The target is a small bacterial protein containing a DUF493 domain. The binding site spans a face of its β-sheet, a loop between strands, and neighbouring helices, including the one at the N-terminus.

Target sequence: MNDQLSALEQVWADYPFPSPYIIKVIARAETESLSTRLLAAAAQVLGEIDVSQACIGQRRSSQGKYLSLTFELTVHSVAQIKALYQSLGRQPGVLMVM

The starting design was a helical minibinder of 77 residues: SSIIEKAIAYLLGPEQTREVLRRFEDALDLIEEELKGMDFNKRELAAFLVFNFLQNNGYPIKKDSEEIRKLIEKLAQ

Predicted starting complex, target first:
Amino acid sequence: MNDQLSALEQVWADYPFPSPYIIKVIARAETESLSTRLLAAAAQVLGEIDVSQACIGQRRSSQGKYLSLTFELTVHSVAQIKALYQSLGRQPGVLMVM
Amino acid sequence: SSIIEKAIAYLLGPEQTREVLRRFEDALDLIEEELKGMDFNKRELAAFLVFNFLQNNGYPIKKDSEEIRKLIEKLAQ
Repeated sequence: MNDQLSALEQVWADYPFPSPYIIKVIARAETESLSTRLLAAAAQVLGEIDVSQACIGQRRSSQGKYLSLTFELTVHSVAQIKALYQSLGRQPGVLMVM
Repeated sequence: SSIIEKAIAYLLGPEQTREVLRRFEDALDLIEEELKGMDFNKRELAAFLVFNFLQNNGYPIKKDSEEIRKLIEKLAQ
């Protein structure tokens, strides 16, 4: 993470912690084991998570090429939020983390 | 144009913007729909999301923090 993003961290400046955080992952629809890999990556950042409750939604793009998976995860710091964006973004098939 | 398209255009210039919008058309429609449901200040969030999206998809960004701050201000309008 470089100085370019420091101005953007203001979006979380007054965010209360710990807090539920909604994070969405846009990925190619045919990605193998997508949800399993994303939850494993999230757990590495956050520690143990309730995998049965974390994924709260799924949507498919109009042409069917992409999926959006929506997760609700408890976060304890801006550092954890940033790590989630990085870790989930590195997963195979992921186009964008939002 | 959408806030996502505006952020891309600011970061890449016109030729690369058209390329990205064409290559990822199906994904961008999905991204726009998902953005509607998010609670964050959309301007700052859009800048952050697009920056990371472009970096991760072969469009590295060399703009400094001041240039990115100007993007956020422009999107506020």

All structures and outcomes here are computed: binding was predicted from modelled interfaces, not measured.

At the start, the binder's helix 2 lay across the target's sheet, with binder D26 at the loop running from target S61 to K65. Binder L30 rested among target I26, R59, Y66 and their neighbours, and binder E34 paired with target K24 and R59. Helix 3 covered target L95, M96 and M98 and reached the N-terminal helix. Each swap below was made in the binder and compared with the baseline, the best design up to that point.

The first variant combined F40L, L45I, F51M and F53S, and predicted binding was essentially unchanged. In helix 3, leucine gave up the contacts that F40 had made with target V11, Y15 and Y21, while I45 picked up V11. M51 stayed against target Q4. Serine replaced the ring that had covered target L95 and M96, hydrogen bonding to the L95 backbone and still touching M96. Gains may have offset losses, but none of the three phenylalanines looked indispensable.

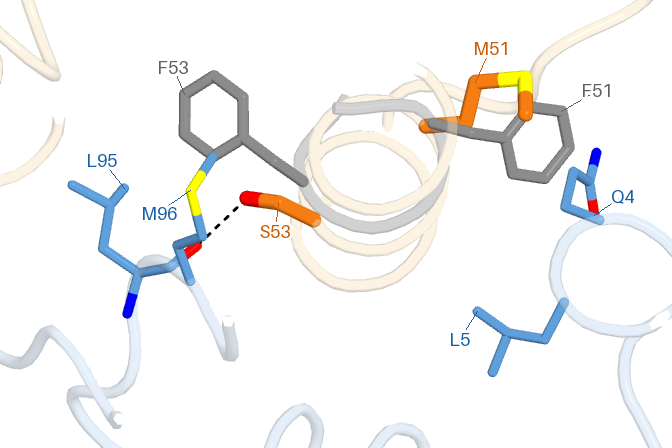
F53S and F51M near target Q4, L5, L95 and M96, with old side chains in gray, new ones in orange and target residues in blue. Dashes in these pictures mark polar contacts in a single prediction; only those that persist from model to model count as bonds in the text.

With D26E, E34R, F40N and N52D, predicted affinity fell sharply. The complex could not be modelled reliably, so only the old contacts offer clues. Binder D26 had hydrogen bonded to target S61 and the backbone of S62, Q63 and K65. Binder E34 had formed salt bridges with target K24 and R59, which an arginine would be expected to repel. The helix 3 swaps removed a contacting ring and added a charge near target L5. Any of these could have contributed.

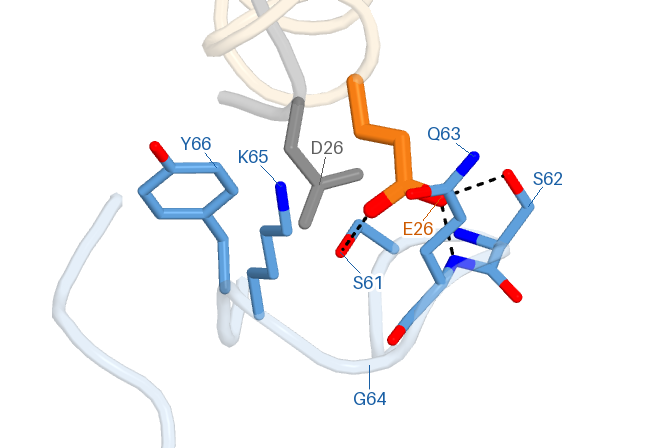
D26E beside the target segment from S61 to Y66.

E33M, in helix 2, made no real difference to predicted binding. The glutamate's salt bridge with target R59 gave way to methionine lying against the same side chain. An arginine offers a hydrocarbon stem as well as a charge, and either kind of partner seemed acceptable here.

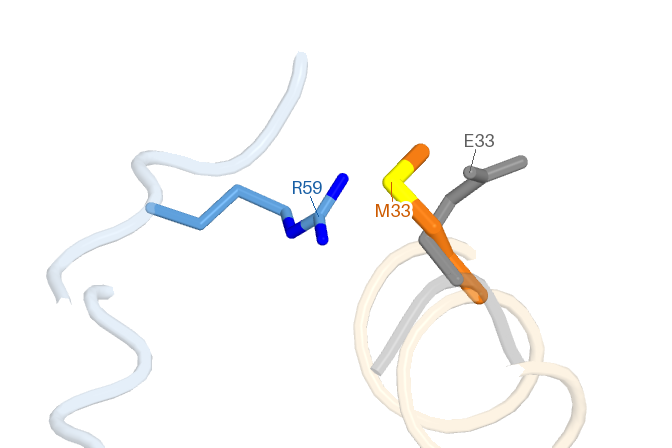
E33M next to target R59.

Pairing V50I with I68L also left predicted affinity about level. In helix 3, the larger I50 just reached target M96, while in helix 4, L68 lost a faint contact with target Q4. Binder L45 and L49 gained contacts with target Y85, to no evident benefit. The baseline was still the starting design.

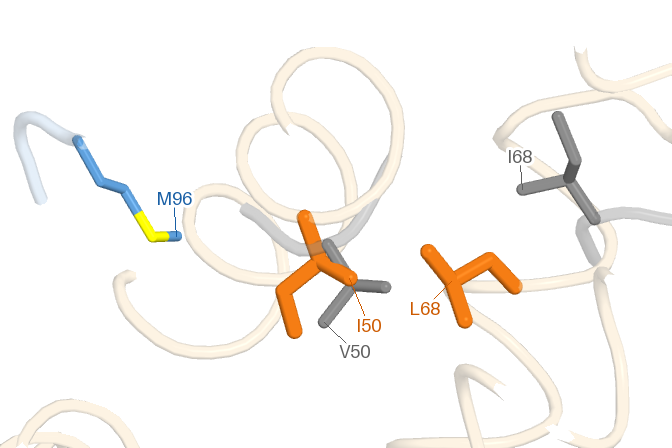
I68L and V50I with target M96, the old binder superimposed on the new pose.

The combination of F24W, D26Q, A27K and F40Y was predicted to destabilize the complex severely. No trustworthy binding geometry emerged. The helix 2 swaps enlarged the residue against target L95, removed the carboxylate at the target loop, and put a long, charged lysine where alanine had met target Y66. F40Y added a hydroxyl in helix 3. Crowding and lost hydrogen bonds are both plausible causes.

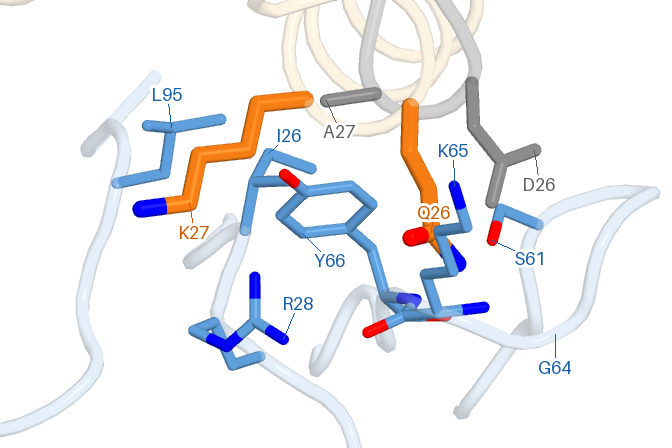
D26Q and A27K near target S61, G64, K65 and Y66, the variant superimposed on the earlier design's pose.

Predicted binding held steady with K63Q. This binder loop residue had hydrogen bonded to target Q4 through its backbone, and as glutamine it made no lasting contact. That peripheral bond apparently counted for little.

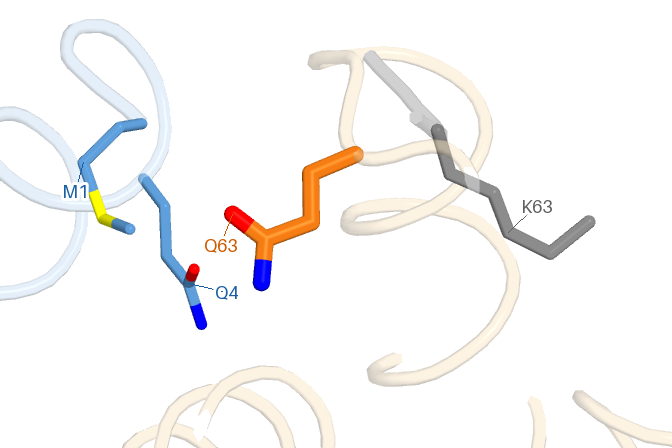
K63Q near target M1 and Q4.

D26Q on its own greatly reduced predicted binding. Again the model could not place the binder with confidence. Aspartate had held a short, charged group against the S61 hydroxyl and the backbone of the target loop, an arrangement well suited to accepting hydrogen bonds. Glutamine is longer and neutral, and exchanges an acceptor oxygen for a donor. This swap alone could account for the drop in the earlier variant that contained it.

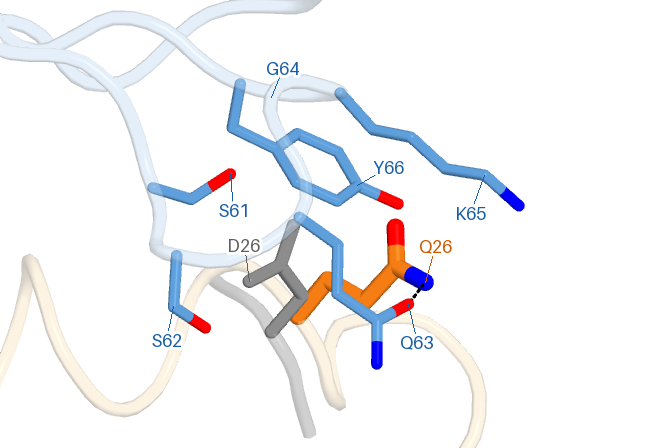
D26Q beside target S61, S62, Q63, G64, K65 and Y66.

L49V with S65N had little effect on predicted affinity. The smaller valine in helix 3 still reached target M96 and M98. In helix 4, asparagine lost serine's hydrogen bond to target D3 and only skimmed D3 and Q4, suggesting another dispensable bond at the edge of the site.

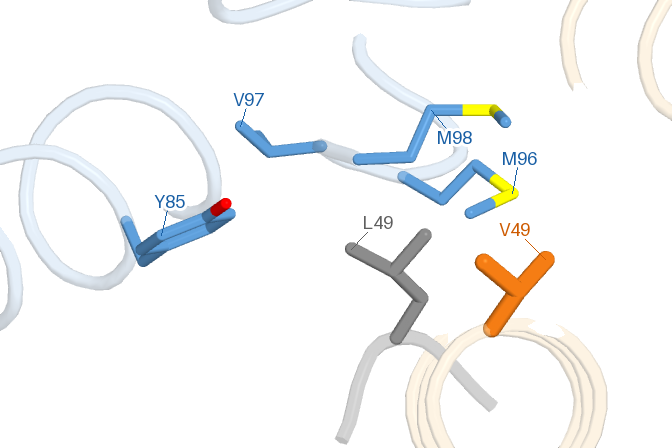
L49V among target Y85, M96, V97 and M98.

The next variant carried F48T, L49M, N52M and L71K, and predicted binding improved. T48 touched target Q4 and L8, where phenylalanine had met L5, L8 and Y85. M49 kept target M96 and M98 and extended to Y85 and V97. M52 lay against target M1, while position 71 stayed out of contact. Elsewhere, binder K42 gained a hydrogen bond to the backbone of target I22. Trading a bulky ring for flexible nonpolar chains nearby may have let helix 3 fit better, though no single swap can be credited. All four entered the baseline.

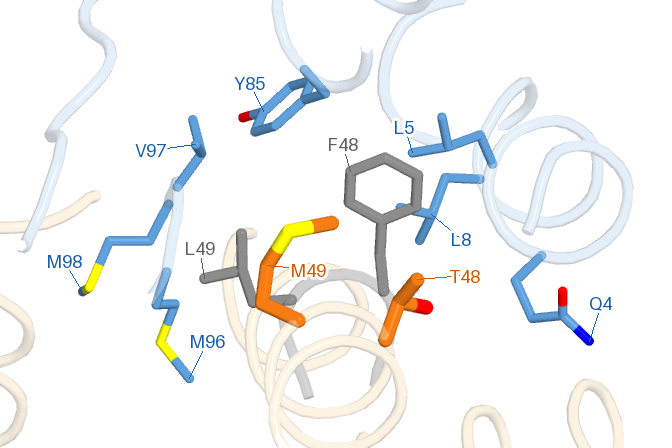
L49M and F48T with target Q4, L5, L8, Y85 and M96 to M98.

Adding A27V, L45M, F53Y and S65D sent predicted affinity far down. V27 still met target Y66, Y53 still covered target L95 and M96, and M45 reached target L5 and L8 as well as Y85. D65 lost touch with the target, perhaps repelled by its D3. The salt bridge from binder E33 to target R59 disappeared, as did the contacts of binder T48 with target L8 and binder M49 with target M96. Larger side chains may have disturbed the fit, but the contacts single out no cause.

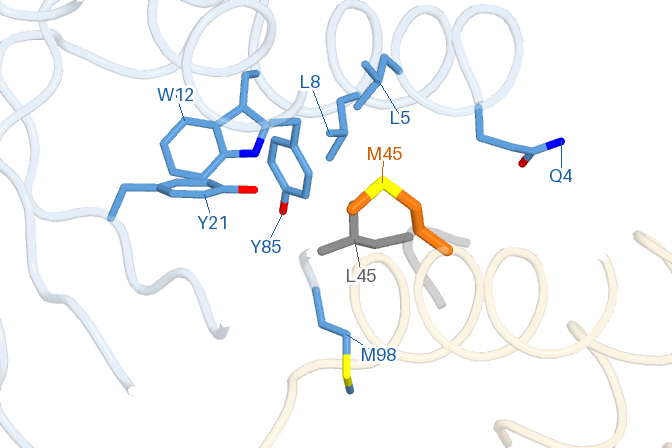
L45M among target L5, L8, W12, Y21, Y85 and M98.

L35V and F51H together were neutral for predicted binding. At the end of helix 2, valine only brushed target M98, which leucine had contacted fully. Histidine took over phenylalanine's place against target Q4, a polar neighbour that would not be expected to demand a greasy ring.

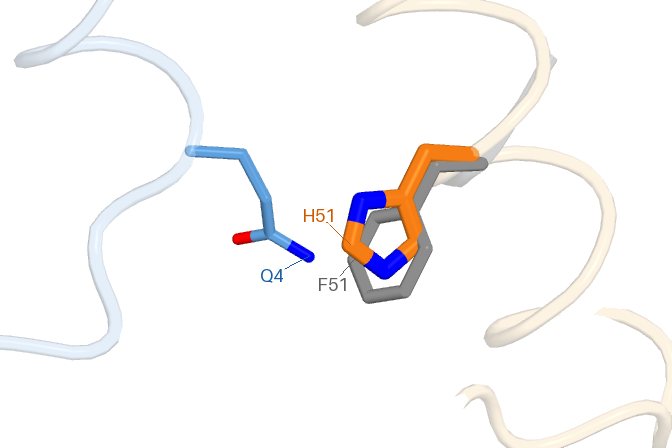
F51H beside target Q4.

After K42M, predicted affinity stayed where it was. Methionine lost lysine's hydrogen bond to the backbone of target I22 and came only lightly against target Y15 and Y21. That recently acquired bond therefore seems unlikely to have driven the earlier improvement.

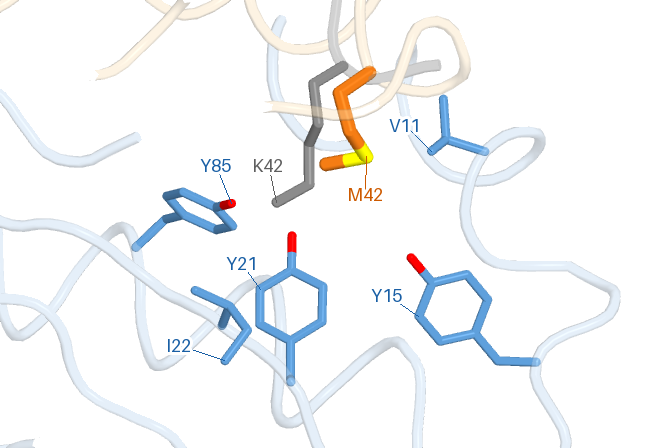
K42M near target Y15, Y21 and I22.

E44V, in helix 3, was predicted to stabilize the complex. The glutamate had grazed target L8 and V11, and valine made no persistent contact, so direct packing does not explain the gain. Removing a charge beside nonpolar residues may have helped, as may small shifts elsewhere: binder A46 now touched target M98, and binder E33 and S65 settled against target R59 and Q4, respectively. V44 was carried forward.

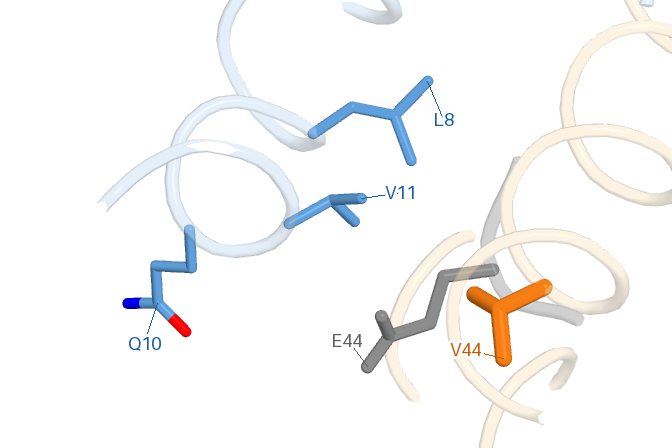
E44V near target L8, Q10 and V11.

Predicted affinity rose with L45V and F53M. Leucine at 45 had been touching target W12, Y85 and M98; valine kept W12 and Y85 and exchanged M98 for L8. M53 covered target L95 and M96 as phenylalanine had. Binder N41 also gained a contact with target V11. A compact side chain at 45 and a flexible one at 53 may suit these nonpolar surfaces better, although their effects were not separated. Both joined the baseline.

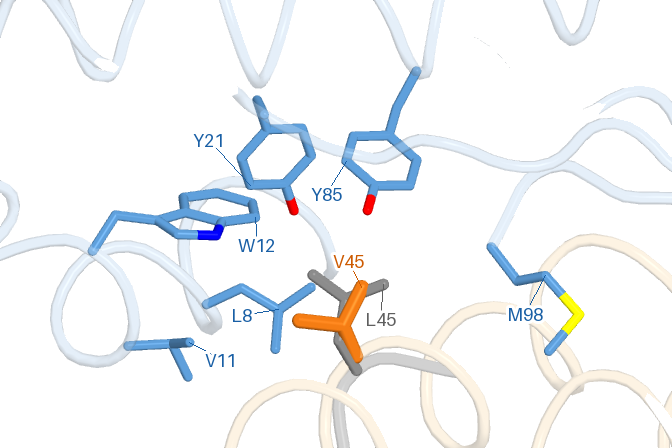
L45V among target L8, V11, W12, Y21, Y85 and M98.

Reverting position 49 with M49L left predicted binding much the same. Methionine had touched target Y85, M96 and V97, whereas leucine touched L8 and Y85. Together with the earlier valine result, this suggests that the position accepts several aliphatic shapes. The baseline kept methionine.

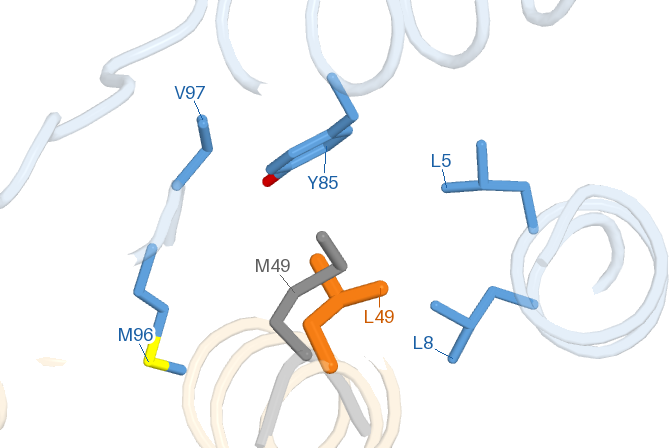
M49L with target L5, L8, Y85, M96 and V97.

A variant with F24L, D26E, A27V and E34I, all in helix 2, showed a steep fall in predicted affinity. L24 no longer reached target L95, while V27 remained against target Y66. E26 still hydrogen bonded to target S61 and the loop backbone, now at Q63, G64 and K65. I34 touched target K24, I26 and M98 but could not replace glutamate's salt bridges or its hydrogen bond to target S68. Binder L30 also lost target I26 and L67. The longer acid may have displaced the helix, and the lost charge pairs probably hurt, but the causes remain entangled.

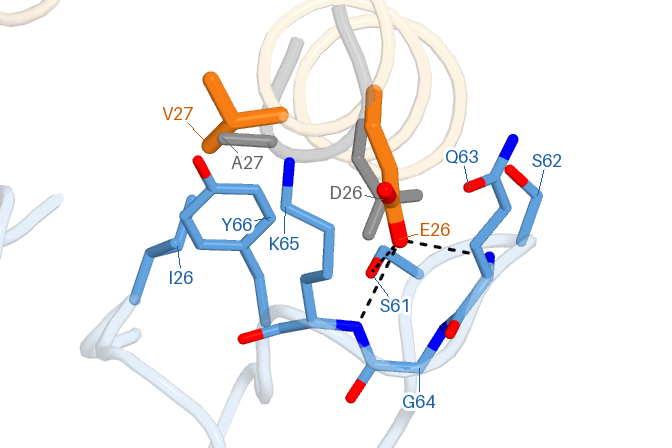
D26E and A27V with target I26 and S61 to Y66.

Predicted binding was reduced by K42Y with V45P. Y42 lost the bond to target I22 but lay against target W12 and Y15, with a backbone hydrogen bond to W12. P45 abandoned valine's contacts with target L8, W12 and Y85 and only grazed A7. Proline tends to disrupt helices, and position 42 had already tolerated a swap, so V45P is the likelier cause.

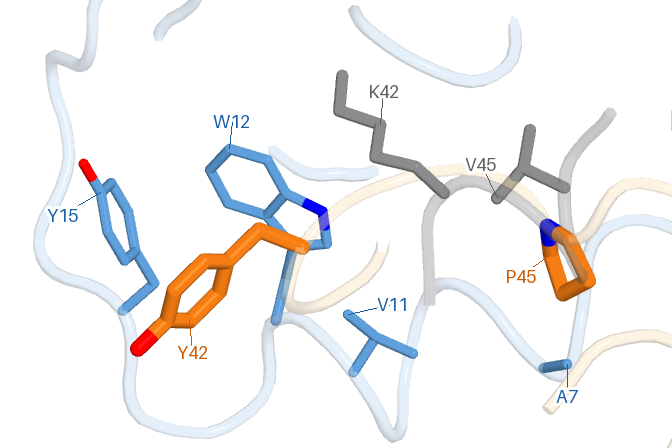
K42Y and V45P with target A7, V11, W12 and Y15, the old binder superimposed on the new pose.

L21Y with N56K brought no appreciable change in predicted binding. Position 21, in helix 2, stayed away from the target. At the end of helix 3, asparagine had lightly touched target M1, and lysine instead hydrogen bonded to the backbone of target G89 and V94. Such exposed bonds compete with water, which may be why they added little.

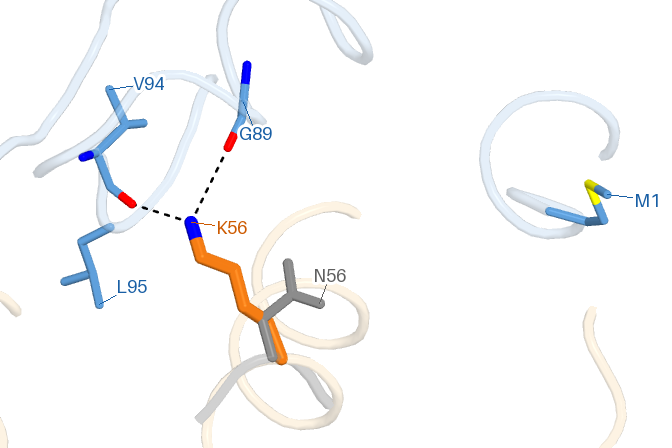
N56K near target M1, G89, V94 and L95.

The best design overall was the baseline reached with L45V and F53M. It carried E44V, L45V, F48T, L49M, N52M, F53M and L71K, had a confidently modelled interface, and was predicted to bind far better than the start.

Final sequence: SSIIEKAIAYLLGPEQTREVLRRFEDALDLIEEELKGMDFNKRVVAATMVFMMLQNNGYPIKKDSEEIRKKIEKLAQ

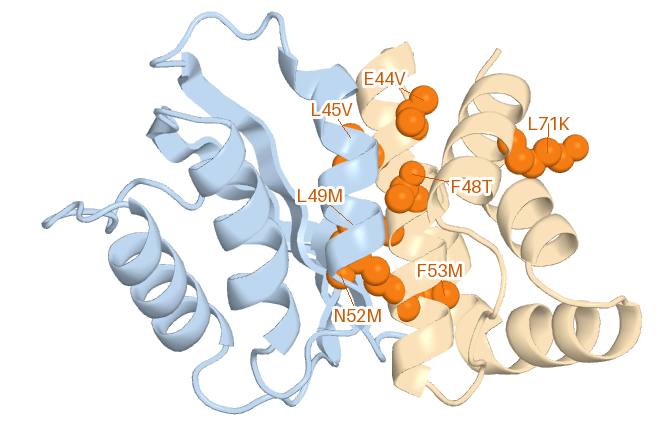
The final complex, with the target in pale blue, the binder in pale orange and side chains that differ from the start as orange spheres.

For this target, the predictions favor preserving the polar contacts of helix 2. The clearest requirement is aspartate at binder position 26, facing the target's S61 to K65 loop. Glutamate at 34, against target K24, R59 and S68, and a small residue at 27, against target Y66, also look worth keeping, although they were only altered alongside other swaps. Binder L30 and I31 provide nonpolar contact with the sheet and were never varied.

On helix 3, the predictions favor modest or flexible, uncharged side chains: valine at 44, valine at 45 against target L8, W12 and Y85, threonine at 48, an aliphatic residue at 49, and methionines at 52 and 53 against target M1, L95 and M96. Only the gain at 44 was isolated. Positions 33, 35, 42, 51, 56 and 63 appear permissive, and hydrogen bonds at the rim offered little. The changes to avoid are glutamine at 26 and, less certainly, glutamate at 26, loss of the acid at 34, extra bulk at 27 and proline at 45.